User: The target is the FAD-binding PCMH-type domain of Arabidopsis thaliana L-gulonolactone oxidase 2: STCRAANVAYPKTEAELVSVVAAATQAGRKMRVTTRYSHSITKLVCTDGTEGLFISTKFLNHTVQADATAMTMTVESGMTLRQLIVEAAKVGLALPYAPYWWGLTVGGMMGTGAHGSSLWGKGSAVHDYVTEIRMVSPGSVNEGFAKIRILSETTTPNEFNAAKVSLGVLGVISQVTFELQPM

The starting binder is a nanobody: QVQLQESGGGLVQAGGSLRLSCAASGTTYVIIFMGWYRQAPGKERELVASINLLGYTYYADSVKGRFTISRDNAKNTVYLQMNSLKPEDTAVYYCAVGALPGSITRDDTLYWGQGTQVTVSS

In silico complex, binder last:
């Protein structure tokens, strides 16, 4: 097969992300998430002649909600871990452990494989503080070709754990909720 | 909750035209998806046409070139212009919308209208 660059979408809101996912689903296009260098990540993905779509979460980088009393924070998936630390500090909260890869996005860190990386160790894996994942998944024609799934350890433990280690099967993460701690 | 008001159905001769409209109200939701589905007696509901927030459209093969979907975002209204109507187009037509934070934030992804009858006589 031949490797080539695919079209890249840059949704600025979750509503736009849903629209992009729906259009790709309707058209039967494969979808991949890119975080930083879209043309570089494109070269790592080869198709067998089927045109794919890359979705950049670059502009999905805002704090959705912060609750200092509950010690939780919900952020969009394109936020980097560096940004997450800064945004948490504004409300007096901190990650329980210092992240090793500051430039990695919240969504990108969820998509790393389960290959025994240092992110998998107890207390060292950022996904251990994740309590809820909001993702935009392909949907059926009767669902309008896309839907948002809200996955948590308490309500959807099998899907939640799958989302924490494998994103390409379930959809595009739009938001992640962290359980944080006081500074 | 989204309220959907459909209009424009009725009886029409083969070869004629109808324009359906559906207005979404009672909400500050962002309406992402708007579509028209139809169901003839004894058949399953099928998507006829849809349009999303970014302007991407879909048409079923049986209606391509005859039907045109459009939306007015200021009025949260979707229109289906149906030209060159055939007896096979006879069905109840349902408006459906996908919206945030409403239907799309749950596994039940669409709000549905009550349906409007379209009957095409030969």
């Amino acid at each position: 097969s031949t490797c080539r660059a695919a079209n890249v979408a840059y949704p600025k809101t979750e509503a736009e992300l849903v629209s992009v996912v729906a259009a790709a689903t309707q058209a039967g296009r494969k979808m991949r998430v890119t975080t930083r260098y879209s043309h570089s990540i494109t070269k790592l993905v080869c198709t067998d002649g089927t045109e794919g779509l890359f979705i950049s979460t670059k502009f999905l980088n805002h704090t959705v909600q912060a609750d200092a009393t509950a010690m939780t924070m919900t952020v969009e998936s394109g936020m980097t871990l560096r940004q997450l630390i800064v945004e948490a500090a504004k409300v007096g909260l901190a990650l329980p452990y210092a992240p090793y890869w500051w430039g990695l996005t919240v969504g990108g860190m969820m998509g790393t494989g389960a290959h025994g990386s240092s992110l998998w160790g107890k207390g060292s894996a950022v996904h251990d503080y994740v309590t809820e994942i909001r993702m935009v998944s392909p949907g059926s024609v009767n669902e309008g070709f896309a839907k948002i799934r809200i996955l948590s350890e308490t309500t959807t433990p099998n899907e939640f754990n799958a989302a924490k280690v494998s994103l390409g099967v379930l959809g595009v993460i739009s938001q992640v909720t962290f359980e944080l701690q006081p500074m | 909750q989204v309220q959907l008001q459909e209009s424009g159905g009725g009886l029409v001769q083969a070869g004629g035209s109808l324009r359906l409209s559906c207005a979404a109200s009672g909400t500050t939701y962002v309406i992402i998806f708007m579509g028209w589905y139809r169901q003839a007696p004894g058949k399953e509901r099928e998507l006829v046409a849809s349009i999303n927030l970014l302007g991407y459209t879909y048409y079923a093969d049986s209606v391509k070139g005859r039907f045109t979907i459009s939306r007015d975002n200021a009025k949260n209204t979707v229109y289906l212009q149906m030209n060159s109507l055939k007896p096979e187009d006879t069905a109840v037509y349902y408006c459906a919308v996908g919206a945030l934070p409403g239907s799309i934030t749950r596994d039940d992804t669409l709000y549905w209208g009550q349906g409007t009858q379209v009957t095409v006589s030969s």

How does it sit?

Advisor: The structures and binding effects here are computed, so however plausible, none is a measurement. Numbering is sequential along each chain, not an antibody scheme.

The binder's CDR1 and CDR2 loops lie against the target helix running through A15, S19 and Q26. Binder F33, Y37, L47 and L110 meet target residues V141 to F145. In CDR3, I104 pairs backbones with a target strand at I148.

User: What's the binding verdict on Y58F with L110Y?

Advisor: Unfavorable: weaker predicted binding. Binder Y58 originally rests on target Q26, and L110 on target E143. One swap removes a hydroxyl and the other adds a bulky ring, but the candidate has no reliable pose to show which matters.

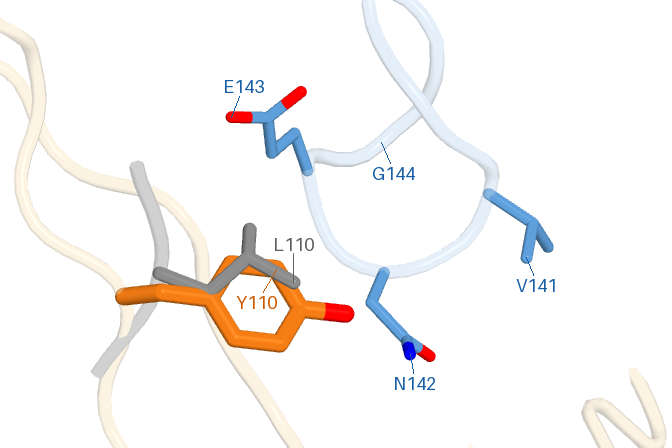
L110Y near target V141 to G144, with the old side chain gray, the new one orange and target residues blue. Dashes in these pictures mark polar contacts in a single prediction; only those that persist from model to model count as bonds in the text.

User: Would the binder bind better or worse after L100I and D107Y?

Advisor: Worse, by prediction. Binder L100 sits against target A15 and I148, while D107 grazes target E143. The candidate cannot be placed with confidence, so the cause stays open.

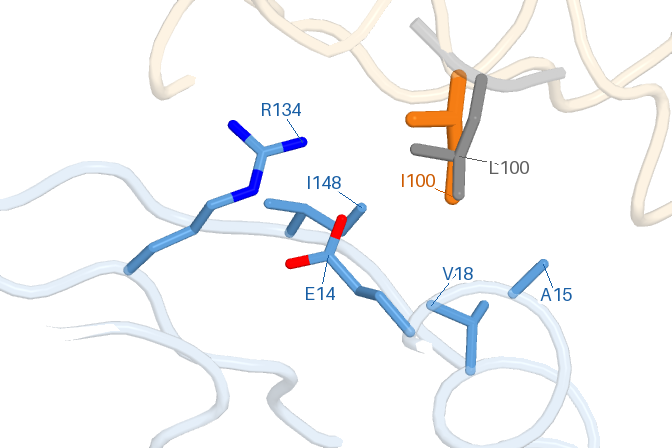
L100I beside target A15, V18 and I148.

User: Would I104P, T105S and D107E make the binder better?

Advisor: Probably, yes, and by a large predicted margin. P104 gives up target V18 and I148, instead touching V64 and hydrogen-bonding through its backbone to R134. Binder positions 105 and 107, previously marginal, now engage: S105 hydrogen-bonds to target E132, while E107 forms a salt bridge with target K147, lies along I148 to I150 and bonds to I150's backbone.

Proline may stiffen CDR3 while glutamate adds reach, though no swap earns credit alone. This candidate becomes the running best.

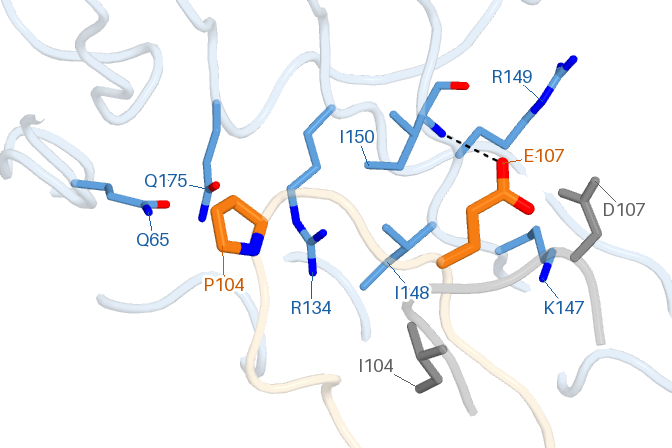
I104P and D107E near target R134 and K147 to I150, with the old binder laid onto the new pose.

User: What's the verdict on adding R106E and D108S?

Advisor: Favorable: stronger predicted binding. Binder position 106 keeps its backbone bond to target R134. S108 loses aspartate's salt bridge to target K147 but pairs backbones with I148, which binder P101 now touches too. A small side chain may let the loop settle closer to the strand. Both swaps join the running best.

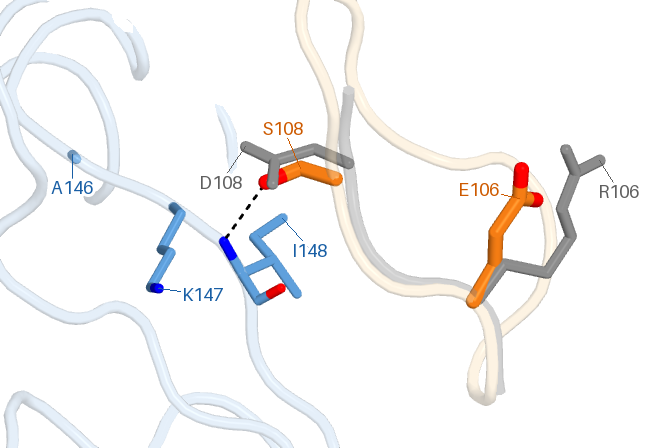
R106E and D108S with target A146, K147 and I148.

User: Better or worse after L53S, P104V and L110R?

Advisor: Far worse, the prediction says. The original residues lean on target A15, on Q65 and T74, and on E143, respectively. Losing two leucines and proline's rigidity could loosen all three patches, but no dependable pose confirms that.

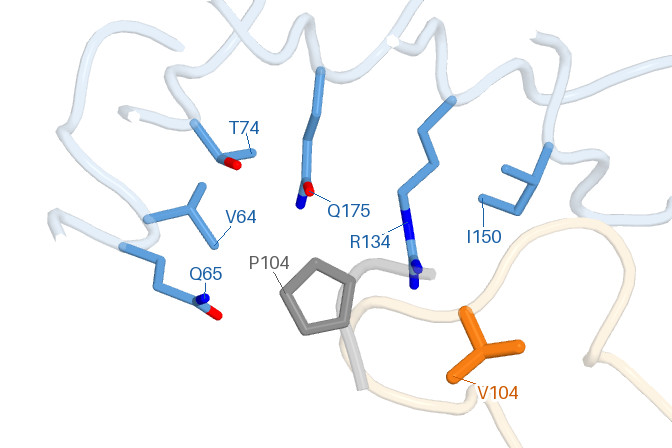
P104V near target Q65, T74 and R134, with the candidate laid onto the earlier pose.

User: Would F33R and P101R improve it?

Advisor: Probably not; modelled binding looks much worse. R33 still touches target G144 and adds a bond to E143's backbone, but R101 loses proline's contact with target I148. Binder L47 also leaves target F145. Long, charged side chains may be poor substitutes for these nonpolar rings.

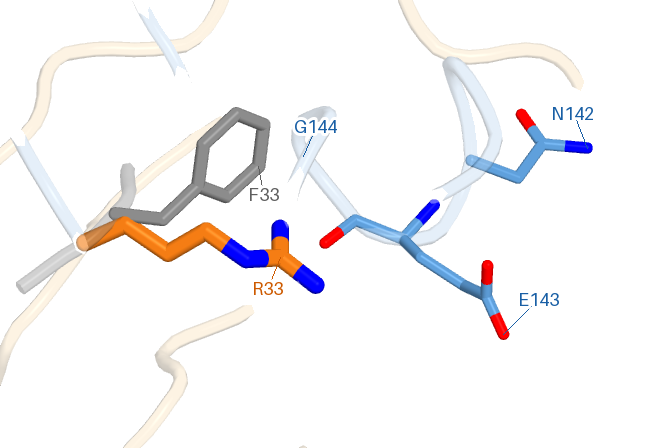
F33R beside target N142, E143 and G144.

User: What's the verdict on Y58V, S108Y and L110H?

Advisor: Unfavorable: binding is expected to weaken. V58 keeps target Q26 but loses F145. Y108 reaches target V18 yet forfeits serine's hydrogen bonds to I148. H110 adds a bond to target E143's backbone, apparently too little to compensate.

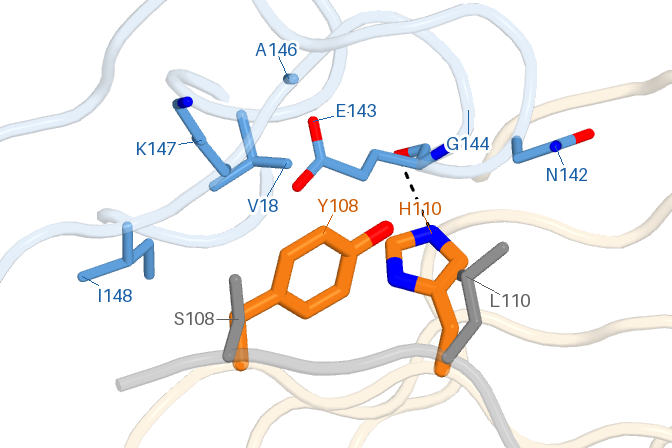
S108Y and L110H with target V18, E143 and I148.

User: Would it bind better or worse with F33Y and P104R?

Advisor: Worse, as modelled. Y33 stays on target G144. R104 keeps the backbone bond to target R134, trades T74 for V64 and hydrogen-bonds to Q65. However, binder S103 loses its bond to target R134, and T57 its bond to target Q26. Proline may help shape CDR3.

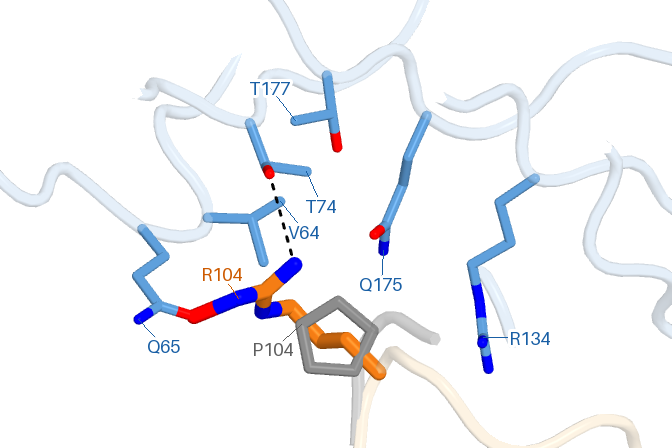
P104R among target V64, Q65, T74 and R134.

User: Would N52T, L53Y and E107P help?

Advisor: Probably not; the prediction is far worse. T52 still bonds to target S19, and Y53 extends from target A15 to E16. P107, though, only brushes the strand and loses glutamate's bond to target I150. Proline has neither that reach nor a polar side chain, making it a plausible culprit.

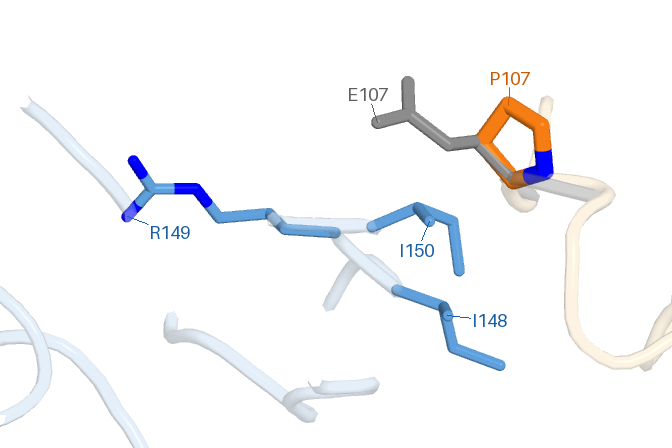
E107P beside target I148, R149 and I150.

User: What's the verdict on Y58H with S108T?

Advisor: Strongly unfavorable: much weaker predicted binding. H58 gains a hydrogen bond to target Q26 but loses F145, while T108 preserves serine's bonds to target I148. Binder T57, P101 and S103 lose their respective holds on target Q26, I148 and R134. Threonine's extra methyl may nudge the loop, but the contacts don't fully explain so large a drop.

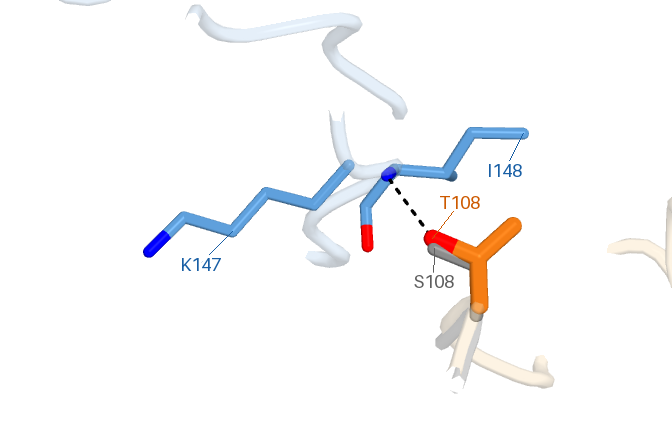
S108T beside target K147 and I148.

User: Better or worse after N52D, Y56D and L110F?

Advisor: Worse, going by the prediction. D52 loses the bond to target S19's backbone, perhaps because aspartate lacks asparagine's donor group. D56 lets go of target A23. F110 spreads from target E143 onto N142 and G144, without rescuing the candidate.

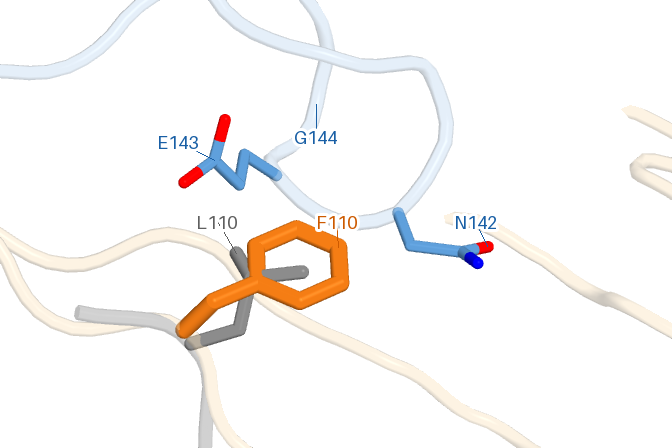
L110F against target N142, E143 and G144.

User: Would P104E, S105F and E107S make the binder better?

Advisor: Probably not; predicted binding looks far worse. In the running best, P104 rests on target Q65 and T74, S105 bonds to target E132, and E107 holds target R149 and I150. The swaps remove the ring, hydroxyl and reach that likely support those contacts, but with no trustworthy pose this remains a guess.

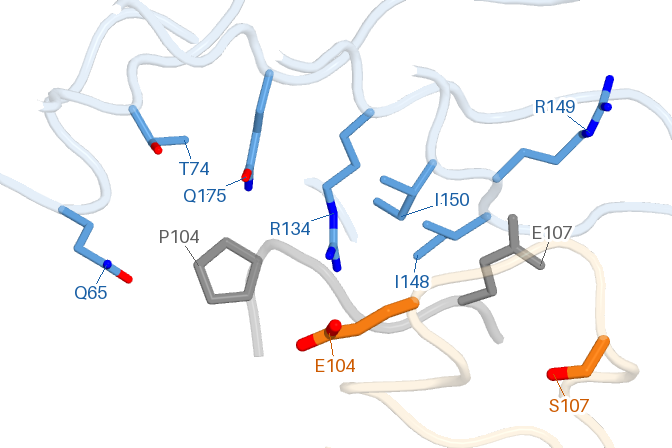
P104E and E107S near target Q65, R134 and I150, with the candidate laid onto the earlier pose.

User: What's the verdict on N52L with G98M?

Advisor: Favorable: computed binding improves. L52 exchanges the hydrogen bond to target S19 for contact with A22 and A23. M98 reaches target V18, where glycine has no lasting contact. Covering this nonpolar helix face plausibly outweighs the contacts lost elsewhere, binder T57 with target Q26 and binder Y58 with target F145. Both swaps enter the running best.

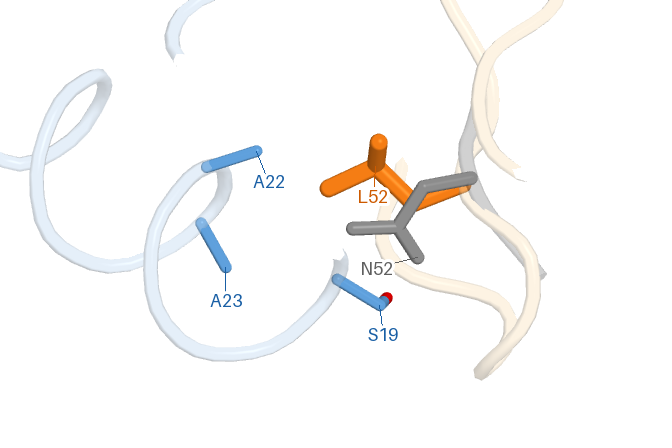
N52L beside target S19, A22 and A23.

User: Better or worse after I32V, L52W and L100W?

Advisor: Far worse, as modelled. V32 retains target A15 but loses V18 and S19. W52 leaves target A23 and stretches across to G144 and A146, while W100 trades target A15 for V18 and I148 and bonds to E14. Binder F33 and L47 both lose target F145, suggesting that the tryptophans gain contacts by displacing their neighbors.

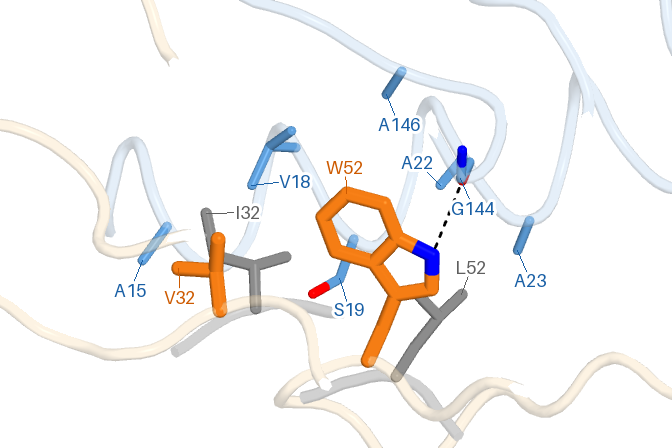
L52W and I32V among target A15, V18, A22, G144 and A146.

User: Would L53Y and Y56D improve it?

Advisor: Probably not; predicted binding looks unchanged. Y53 keeps target A15 and adds E16, D56 stays on target A23, and binder E106 loses its backbone bond to target R134. The pair seems tolerated, hinting that other swaps explain the earlier declines involving L53Y or Y56D. The running best stays as it is.

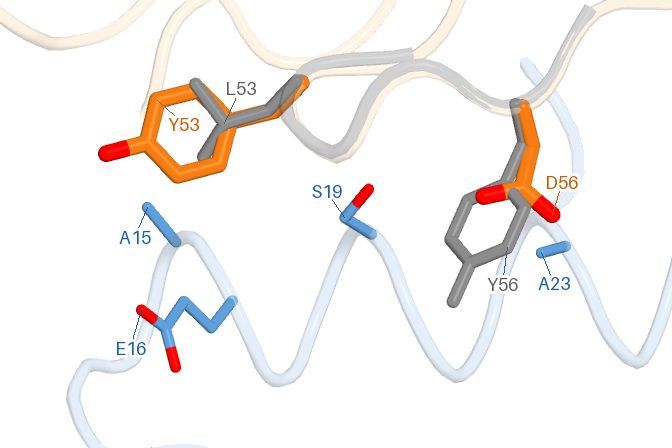
L53Y and Y56D along target A15, E16, S19 and A23.

User: Which design comes out best, and what does this target want?

Advisor: The overall best carries N52L, G98M, I104P, T105S, R106E, D107E and D108S. It has a confidently modelled interface and is predicted to bind far better than the start.

Its sequence is: QVQLQESGGGLVQAGGSLRLSCAASGTTYVIIFMGWYRQAPGKERELVASILLLGYTYYADSVKGRFTISRDNAKNTVYLQMNSLKPEDTAVYYCAVMALPGSPSEESTLYWGQGTQVTVSS

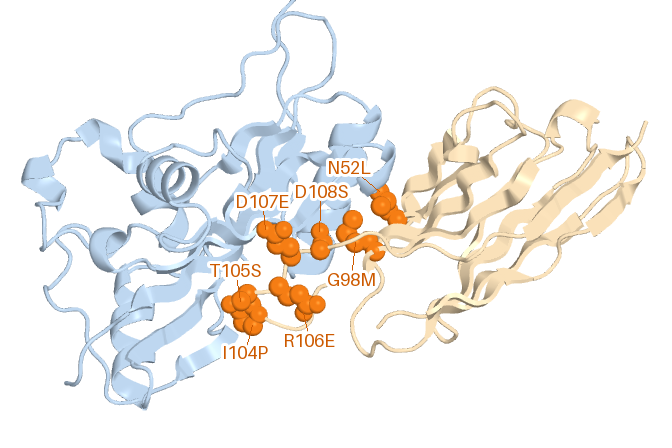
The final complex, with the target pale blue, the binder pale orange and side chains that differ from the start as orange spheres.

The predictions favor a CDR3 fitted closely to the target's strands: rigid P104 by target Q65, T74 and R134, small polar S105 at target E132, long polar E107 reaching target I150's backbone, and compact S108 paired with target I148. Binder E106 contributes through its backbone.

Along the target helix from A15 to A23, they favor medium-sized nonpolar side chains, as in binder I32, L52, M98 and L100. Binder F33, Y37, L47 and L110 cover target V141 to F145, while binder positions 53 and 56 appear more forgiving.

They argue against replacing the binder's prolines at 101 and 104, shortening 107, enlarging 108, or crowding 52 and 100 with tryptophan. Every candidate that changes binder Y58 or L110 also fares worse. Because the swaps come in groups, each single-position preference is an inference.